# Mutations in a minibinder against a Nocardiaceae methyltransferase type 12 domain-containing protein

Target sequence: MTSDTTQAGAAPYSSNLFLNVYDLWVMRLSNSYAWRCNRQNFLDLYNGRIGRRHLEVGPGSGWLLANTDLPADLDLTLTDLSPNSLKHTASRLQIPTTLIEQDVLEPFAEGIEKFDSISLNYVLHCLPGDWSTKAAAFDNLAEKLKPGGVLFGSTVIGVDQRYTLFGKALMTAYNKIGAFGNWHDDLPGLEKALSSRFEQVKVDMIGNVALFVAEDPRATPRI

Starting minibinder, 88 residues: MKQSVRLSFRGGDYEIYMLLVANEDPDDEDEPKYIAQNIIRDSATGEYILYPPASIPDDDYREIAEAAGLDPDAPVETIDEVVDRLFR

A model of the two together, with the target as the first chain:
């Protein structure tokens, strides 16, 4: 008889064991062998960019926050569509946190104060639609960024990419079940969506992953 | 008793199984001992496809097995053994 880790598809994130195995799968296996962008690249993206008031969009299990240098006076807000996932993640971080149930494609409430830093990490490839739809996330997040603040994150690009065999298989599988929605997510579209909304944009490709840093939101998107 | 690490997800008409299993040729010391294998199964028909695997370093397998609550030194199933158990 063999032991395994069992879970229901699309189930709430209620099991610590599930989250631990999932994190290691994503952070070690998928990043290294599917997307060819190992977990250190995400730690490097985070380190030095988390300001005193930080918004983490789609925090998953909180692994990146737990493994990066955080300000001593951090004012942390987590957003996700699932309130149960937010509560579970906050309990694992053991840091005072504000939890907001929020679809990043919808405007944030006016009463929510702006942030020094916002992360949008591994969220875009899970959103529906193409860049014309997904760029609403940048509009909404730019509205909640303080002057001098930074938006940073990453996404798996789905167009004009060479995947490993394992990565192509995983990409196909995730899109089939609706876990990904990135068949139209091309790099030029990402660059345009960011540059039209921010004056300072840097996008780097590592393997199949676009990592981005955006600063200085424009008052009105260009083009 | 043999083991494997398994994650499963369901969406629409499909199930994904993501497995850490033993390499088919365990006696070849030059080959990695473990692979990450994905299977997509049609929920309505029960038909499934084995997708191309990735070789996994021993340290990655051991860390994940421990996180899953398994003995990382215990014998590990091959993909054929898992498929026979799950789908037959």
């Amino acid at each position: 008889m063999t032991s395994d880790t069992t879970q229901a598809g699309a189930a709430p994130y209620s099991s610590n064991l599930f989250l631990n195995v999932y994190d290691l799968w994503v952070m070690r296996l998928s990043n290294s062998y599917a997307w060819r962008c190992n977990r250190q690249n995400f730690l490097d993206l985070y380190n030095g960019r988390i300001g005193r008031r930080h918004l983490e969009v789609g925090p998953g299990s909180g692994w990146l926050l737990a493994n990066t240098d955080l300000p001593a006076d951090l004012d942390l807000t987590l957003t996700d569509l699932s309130p149960n996932s937010l509560k579970h993640t906050a309990s694992r971080l053991q840091i005072p946190t504000t939890l907001i149930e929020q679809d990043v494609l919808e405007p944030f409430a006016e009463g929510i104060e702006k942030f020094d830093s916002i992360s949008l990490n591994y969220v875009l490839h899970c959103l529906p639609g193409d860049w014309s739809t997904k760029a609403a996330a940048f509009d909404n997040l730019a509205e909640k960024l303080k002057p001098g603040g930074v938006l940073f994150g990453s996404t798996v690009i789905g167009v004009d990419q060479r995947y490993t065999l394992f990565g192509k298989a995983l990409m196909t599988a995730y899109n089939k079940i609706g876990a990904f929605g990135n068949w139209h997510d091309d790099l030029p579209g990402l660059e345009k969506a960011l540059s039209s909304r921010f004056e300072q944009v840097k996008v780097d490709m590592i393997g199949n992953v676009a990592l981005f840093v955006a600063e200085d939101p424009r008052a009105t998107p260009r083009i | 008793m043999k083991q494997s690490v398994r994650l499963s997800f369901r969406g629409g008409d499909y199930e994904i199984y993501m497995l850490l299993v033993a390499n088919e040729d365990p006696d070849d010391e030059d080959e990695p001992k473990y692979i990450a294998q994905n299977i997509i199964r049609d929920s309505a028909t029960g038909e499934y496809i084995l997708y191309p695997p990735a070789s996994i370093p021993d340290d990655d397998y051991r860390e994940i097995a421990e996180a899953a609550g398994l003995d990382p030194d215990a014998p590990v199933e091959t993909i054929d053994e898992v498929v026979d158990r799950l789908f037959r």

The site on this methyltransferase type 12 domain-containing protein was formed mainly by two helical regions. One included target Y22, L24, W25, R28, L29 and Y33, and the other ran from L165 to I177. The binder covered this largely hydrophobic surface with three strands, a loop and a helix.

All structures and binding changes described here were computed rather than measured. Each variant was made from, and compared with, the best design up to that point, termed the template. Mutations always refer to the binder.

## The sheet and the target's aromatic residues

A36P replaced a third-strand alanine that rested against target W25 and F166. Predicted affinity fell relative to the starting template, and the variant could not be placed reliably on the target. Proline lacks an amide hydrogen and restricts the backbone, so it may have disrupted the strand.

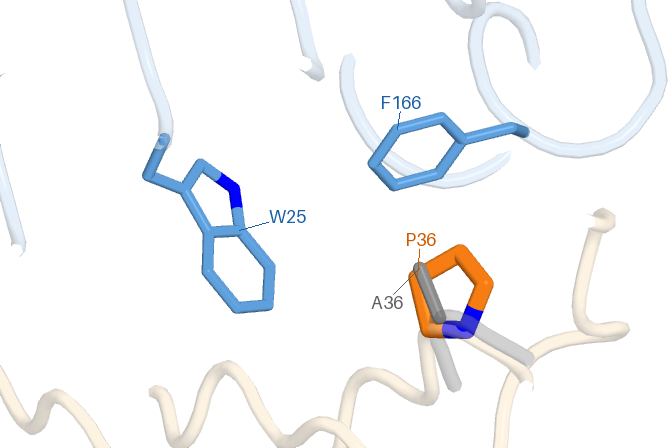
Binder A36P beside target W25 and F166, with the old side chain in gray, the new one in orange and target residues in blue. In every panel, a dashed line is a polar contact in that particular model; the description keeps to bonds found in a majority of the models.

F9M changed a first-strand phenylalanine that lay against target F18 and Y22. The mutation was predicted to be strongly stabilizing for binding and was carried forward. Methionine kept both neighbors and also reached target Y174 and I177, suggesting that its flexible chain spanned the two helical regions better than a rigid ring. Elsewhere, binder M18 met target Y22, while binder E63 settled against target R28 and formed a salt bridge with R39.

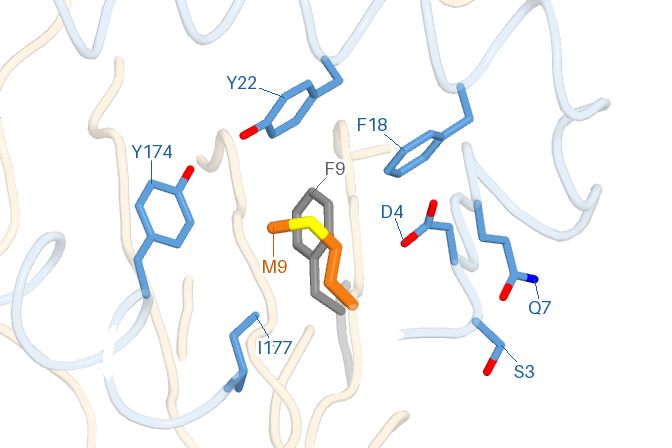
Binder F9M among target residues including F18, Y22, Y174 and I177.

A36P was then made in the F9M template, again replacing the alanine next to target W25 and F166. Its modelled binding trailed that of the template by a wide margin. Once more no dependable binding geometry emerged, consistent with a strand that tolerated proline poorly.

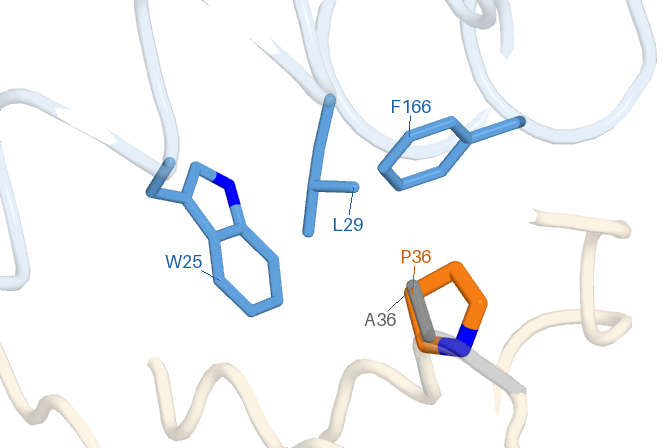
Binder A36P with target W25, L29 and F166.

## The binder helix and the margins of the sheet

A67L enlarged a helix alanine that only grazed target L17, V21 and L24. Computed affinity fell sharply. The leucine engaged target L24 and binder N38 gained F166, but the binder shifted: its L7 lost target F18 and Y22, and its M9 lost Y22. The added bulk may have levered the first strand away from these aromatic residues.

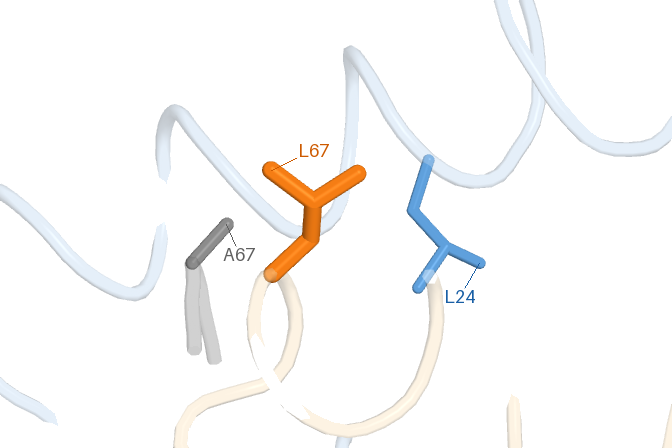
Binder A67L beside target L24.

R6A/L19R altered the first and second strands. In the template, binder R6 lay against target Q7 and shared a backbone hydrogen bond with it, while binder L19 skimmed target W25. The pair was predicted to stabilize binding, and this variant became the template. A6 made only faint contact with target T6, Y13 and V21, and R19 remained marginal to W25. Binder A67 gained target L24, whereas binder L7 lost V21 and M9 lost F18 and Y22. These contacts did not explain the improvement, and neither mutation could be credited alone.

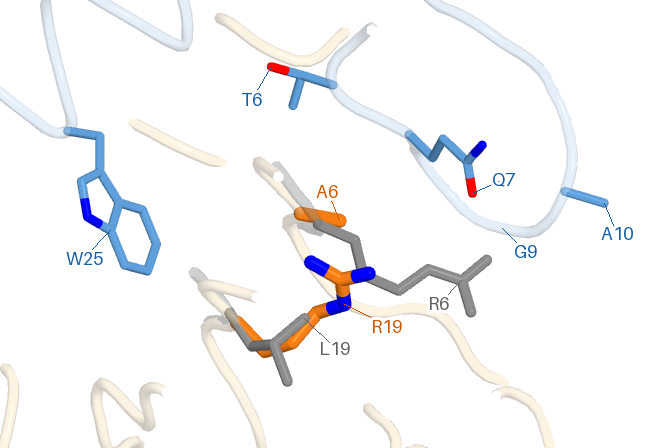
Binder R6A/L19R with target residues including T6, Q7 and W25.

Y14I replaced a second-strand tyrosine that leaned on target K176. Predicted binding trailed that of the template. Isoleucine contacted target I177 instead, and the binder moved, its I64 gaining target R28 while I40 and Y51 lost A173 and P52 lost A169. The longer tyrosine may have helped align the binder along this target helix.

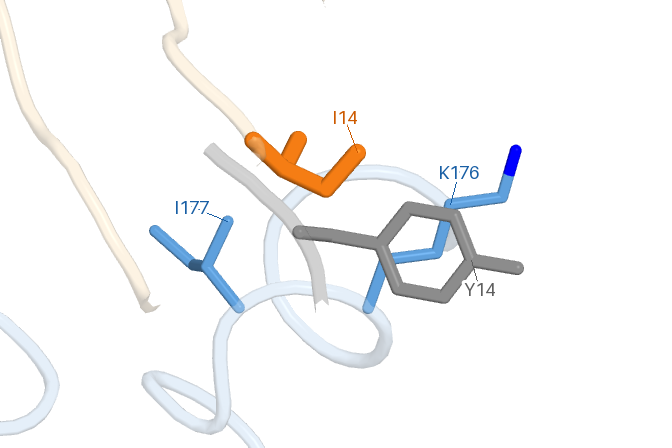
Binder Y14I beside target K176 and I177.

D60E/E63L changed two acidic helix residues. Binder D60 had formed a salt bridge with target R28 and a hydrogen bond to Y33, and binder E63 had paired with target R28 and R39. Expected affinity stayed about level, and the template was retained. E60 kept the R28 bridge and lay along that side chain, but lacked the bond to Y33. L63 traded salt bridges for nonpolar contact with target L24 and R28, while binder L7 regained V21 and A67 lost L24. Gains and losses may have cancelled.

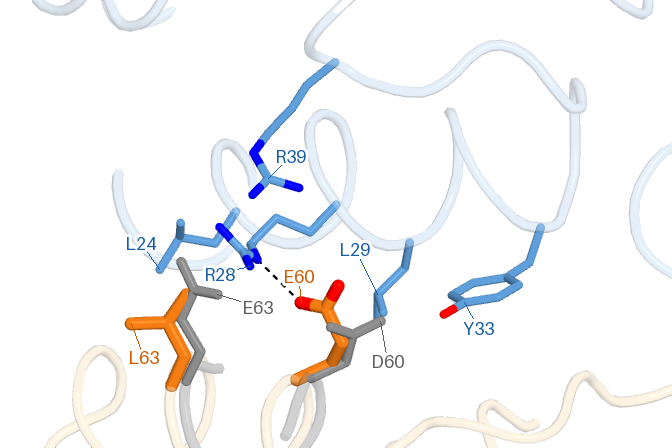
Binder D60E/E63L with target L24, R28, L29, Y33 and R39.

A6G/R10A shortened two first-strand residues, of which A6 had brushed target T6, Y13 and V21, and R10 had contacted target T2. The change was computed to be roughly neutral for binding and was not adopted. G6 lay loosely near target D4, T6 and W25, and A10 near I177, suggesting that neither former side chain supplied much binding energy.

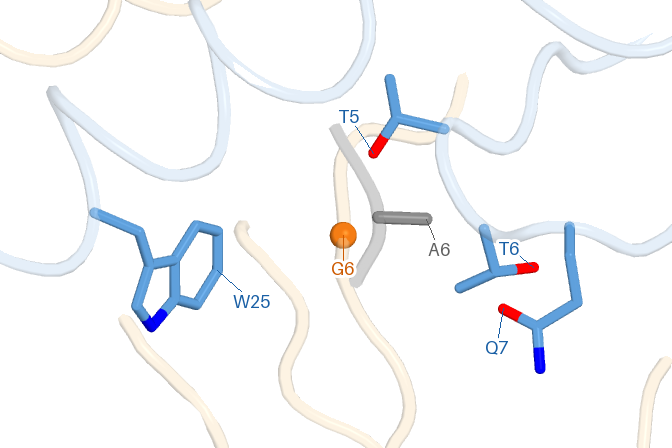
Binder A6G with target T5, T6, Q7 and W25.

## The binder loop and first strand

I56M replaced a loop isoleucine seated against target L29 and Y33. Modelled binding lagged far behind that of the template. Methionine kept L29 but not Y33, and binder P52 lost target A169. The branched shape of isoleucine probably filled this spot and steadied the loop in a way that a linear chain could not.

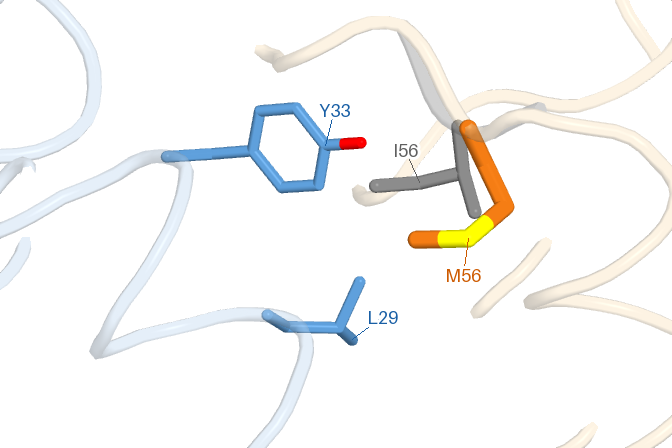
Binder I56M beside target L29 and Y33.

R10K exchanged the arginine touching target T2 for another basic residue. Predicted affinity was essentially unchanged, so the template stood. Lysine only brushed target T5 and I177, and the backbone of binder A6 gained a hydrogen bond to target Y13. Together with A6G/R10A, this suggested that the T2 contact was dispensable.

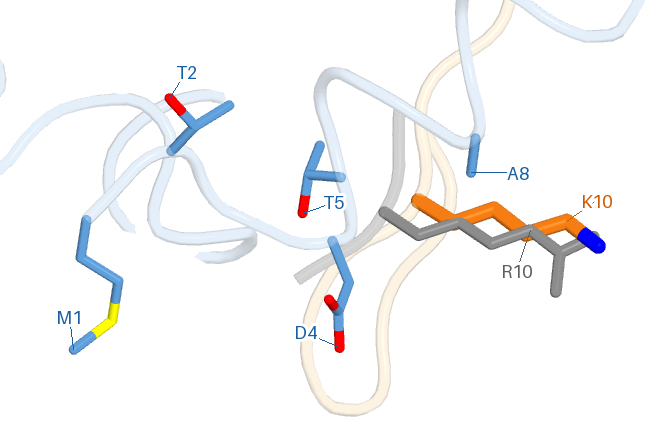
Binder R10K with target residues including T2, D4 and T5.

A6V/R10Q replaced the alanine lying loosely by target T6, Y13 and V21 and the arginine against target T2. The pair was predicted to be strongly destabilizing for binding. V6 had slight contact with target Q7 and A8, as did Q10 with I177. The binder shifted, bringing its L7 onto target A8 but separating its E63 from R39 and its A67 from L24. This variant alone could not assign the loss to either mutation.

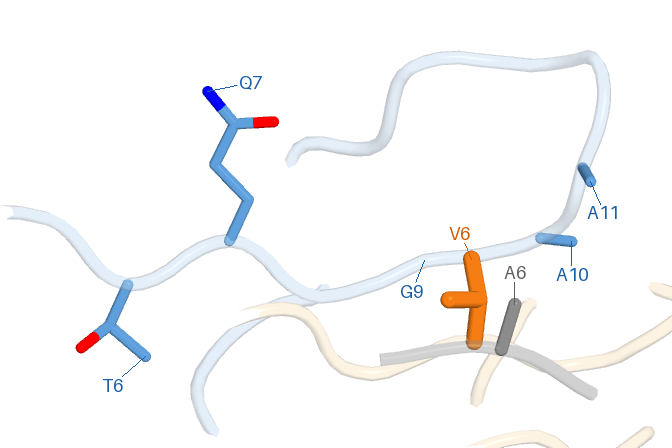
Binder A6V with target T6, Q7, G9, A10 and A11.

G11A added a methyl group to a first-strand glycine at the fringe of target K176 and I177. Computed binding fell well short of the template's. A11 made only glancing contact with I177. Binder Y14 and I40 gained target I177 and L7 gained V21, but binder M9 lost I177 and I16 lost A173 and Y174. Glycine may have allowed a backbone shape or close approach needed to seat M9 and I16.

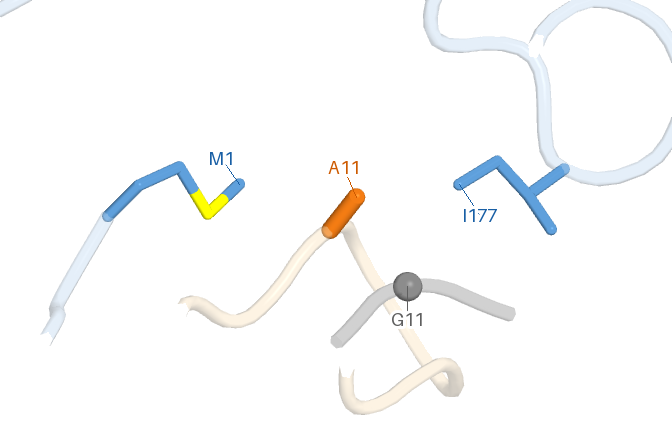
Binder G11A with target M1 and I177.

A54Y placed a large ring where a loop alanine had met target F166. Predicted affinity dropped steeply. The tyrosine touched both F166 and target Y33, and binder L7 gained V21. However, binder I56 lost target Y33, P52 lost A169, and E63 lost its bridge to R39. The ring probably crowded the loop, which lost the same contacts as with I56M.

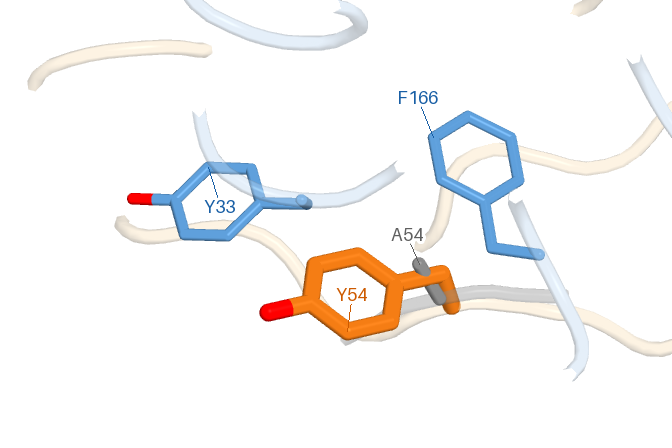
Binder A54Y beside target Y33 and F166.

A6V was next made alone, at the alanine that grazed target T6, Y13 and V21. It was modelled as destabilizing for binding. Valine found no lasting partner, and the binder shifted, its L7 gaining target V21 while L20 lost L29 and A67 lost L24. Since arginine, alanine and glycine had all been accommodated here, branching next to the backbone was a likelier cause than size. Valine thus probably accounted for part of the larger loss with A6V/R10Q.

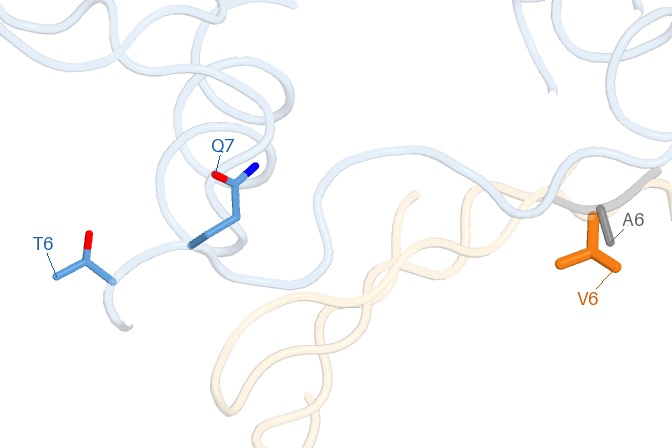
Binder A6V beside target T6 and Q7.

## The surface around target R28, Y33 and F166

D60E, on its own, lengthened the helix aspartate that bridged to target R28 and hydrogen-bonded to Y33. Its predicted binding surpassed that of the template, and the mutation was kept. Glutamate preserved both interactions and also rested against Y33. The backbone of binder V5 gained a hydrogen bond to target W25, and binder N38 and A54 gained F166 and Y33, respectively. Binder P57 lost Y33, and E63 lost its bridge to R39. The extra methylene may have eased the fit, and the comparison suggested that E63L had offset this benefit in D60E/E63L.

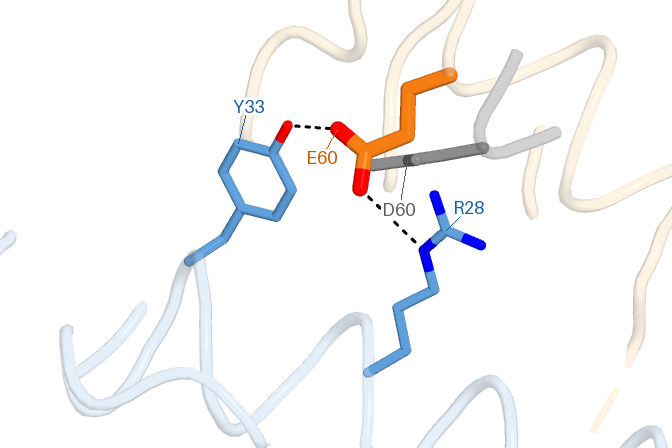
Binder D60E beside target R28 and Y33.

R19T/N38W changed a second-strand arginine at the edge of target W25 and a third-strand asparagine lying against target F166. Expected affinity fell greatly, and no reliable arrangement of the complex was obtained. Tryptophan may have been too large for the space by F166, but the effects of the two mutations were not separated.

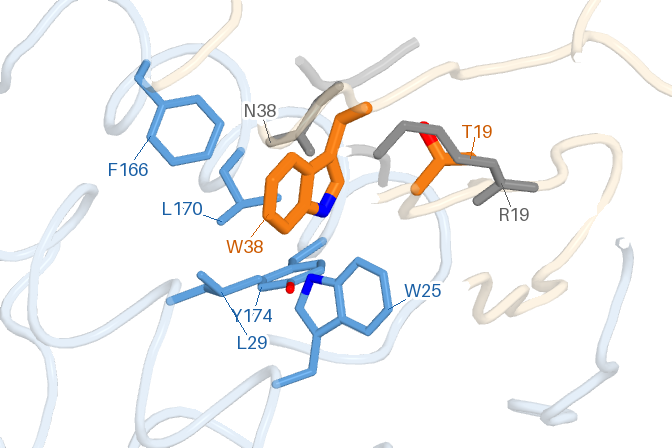
Binder R19T/N38W with target W25, L29, F166, L170 and Y174.

## The interface as a whole

The best design carried R6A/F9M/L19R/D60E. Its interface was modelled with confidence, and it was predicted to bind far better than the starting minibinder.

Final sequence: MKQSVALSMRGGDYEIYMRLVANEDPDDEDEPKYIAQNIIRDSATGEYILYPPASIPDDEYREIAEAAGLDPDAPVETIDEVVDRLFR

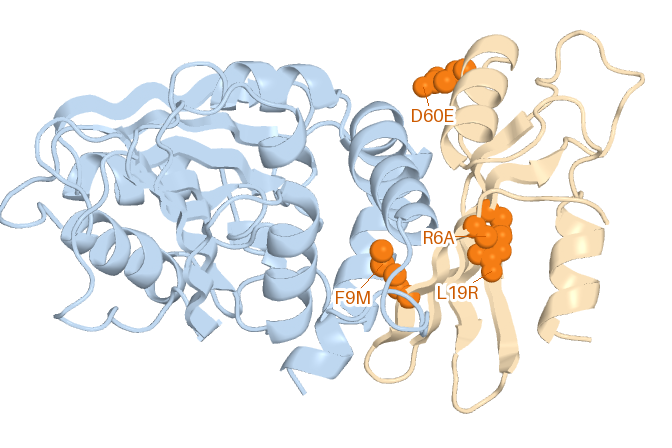
The final complex, with the target in pale blue, the binder in pale orange and side chains that differ from the start as orange spheres.

The predictions favored a hydrophobic sheet face spanning both helical regions of the target. Binder L7, M18, L20 and A36 covered target W25, while binder I16 and a flexible methionine at position 9 reached target Y174 and I177. Tyrosine was preferred to isoleucine at binder position 14, beside target K176. In the loop, binder Y51 and P52 lay over target A169, and a small A54 and a branched I56 suited the surface around target Y33. In the helix, glutamates at positions 60 and 63 complemented target R28, with I64 and a small A67 against target L24.

Binder position 10 tolerated lysine, and A6 with R19 was favored as a pair. The predictions disfavored proline at binder position 36, valine at 6, alanine in place of G11, added bulk at 54 or 67, and the R19T/N38W combination. Larger side chains that gained a local contact often did so at the expense of packing elsewhere.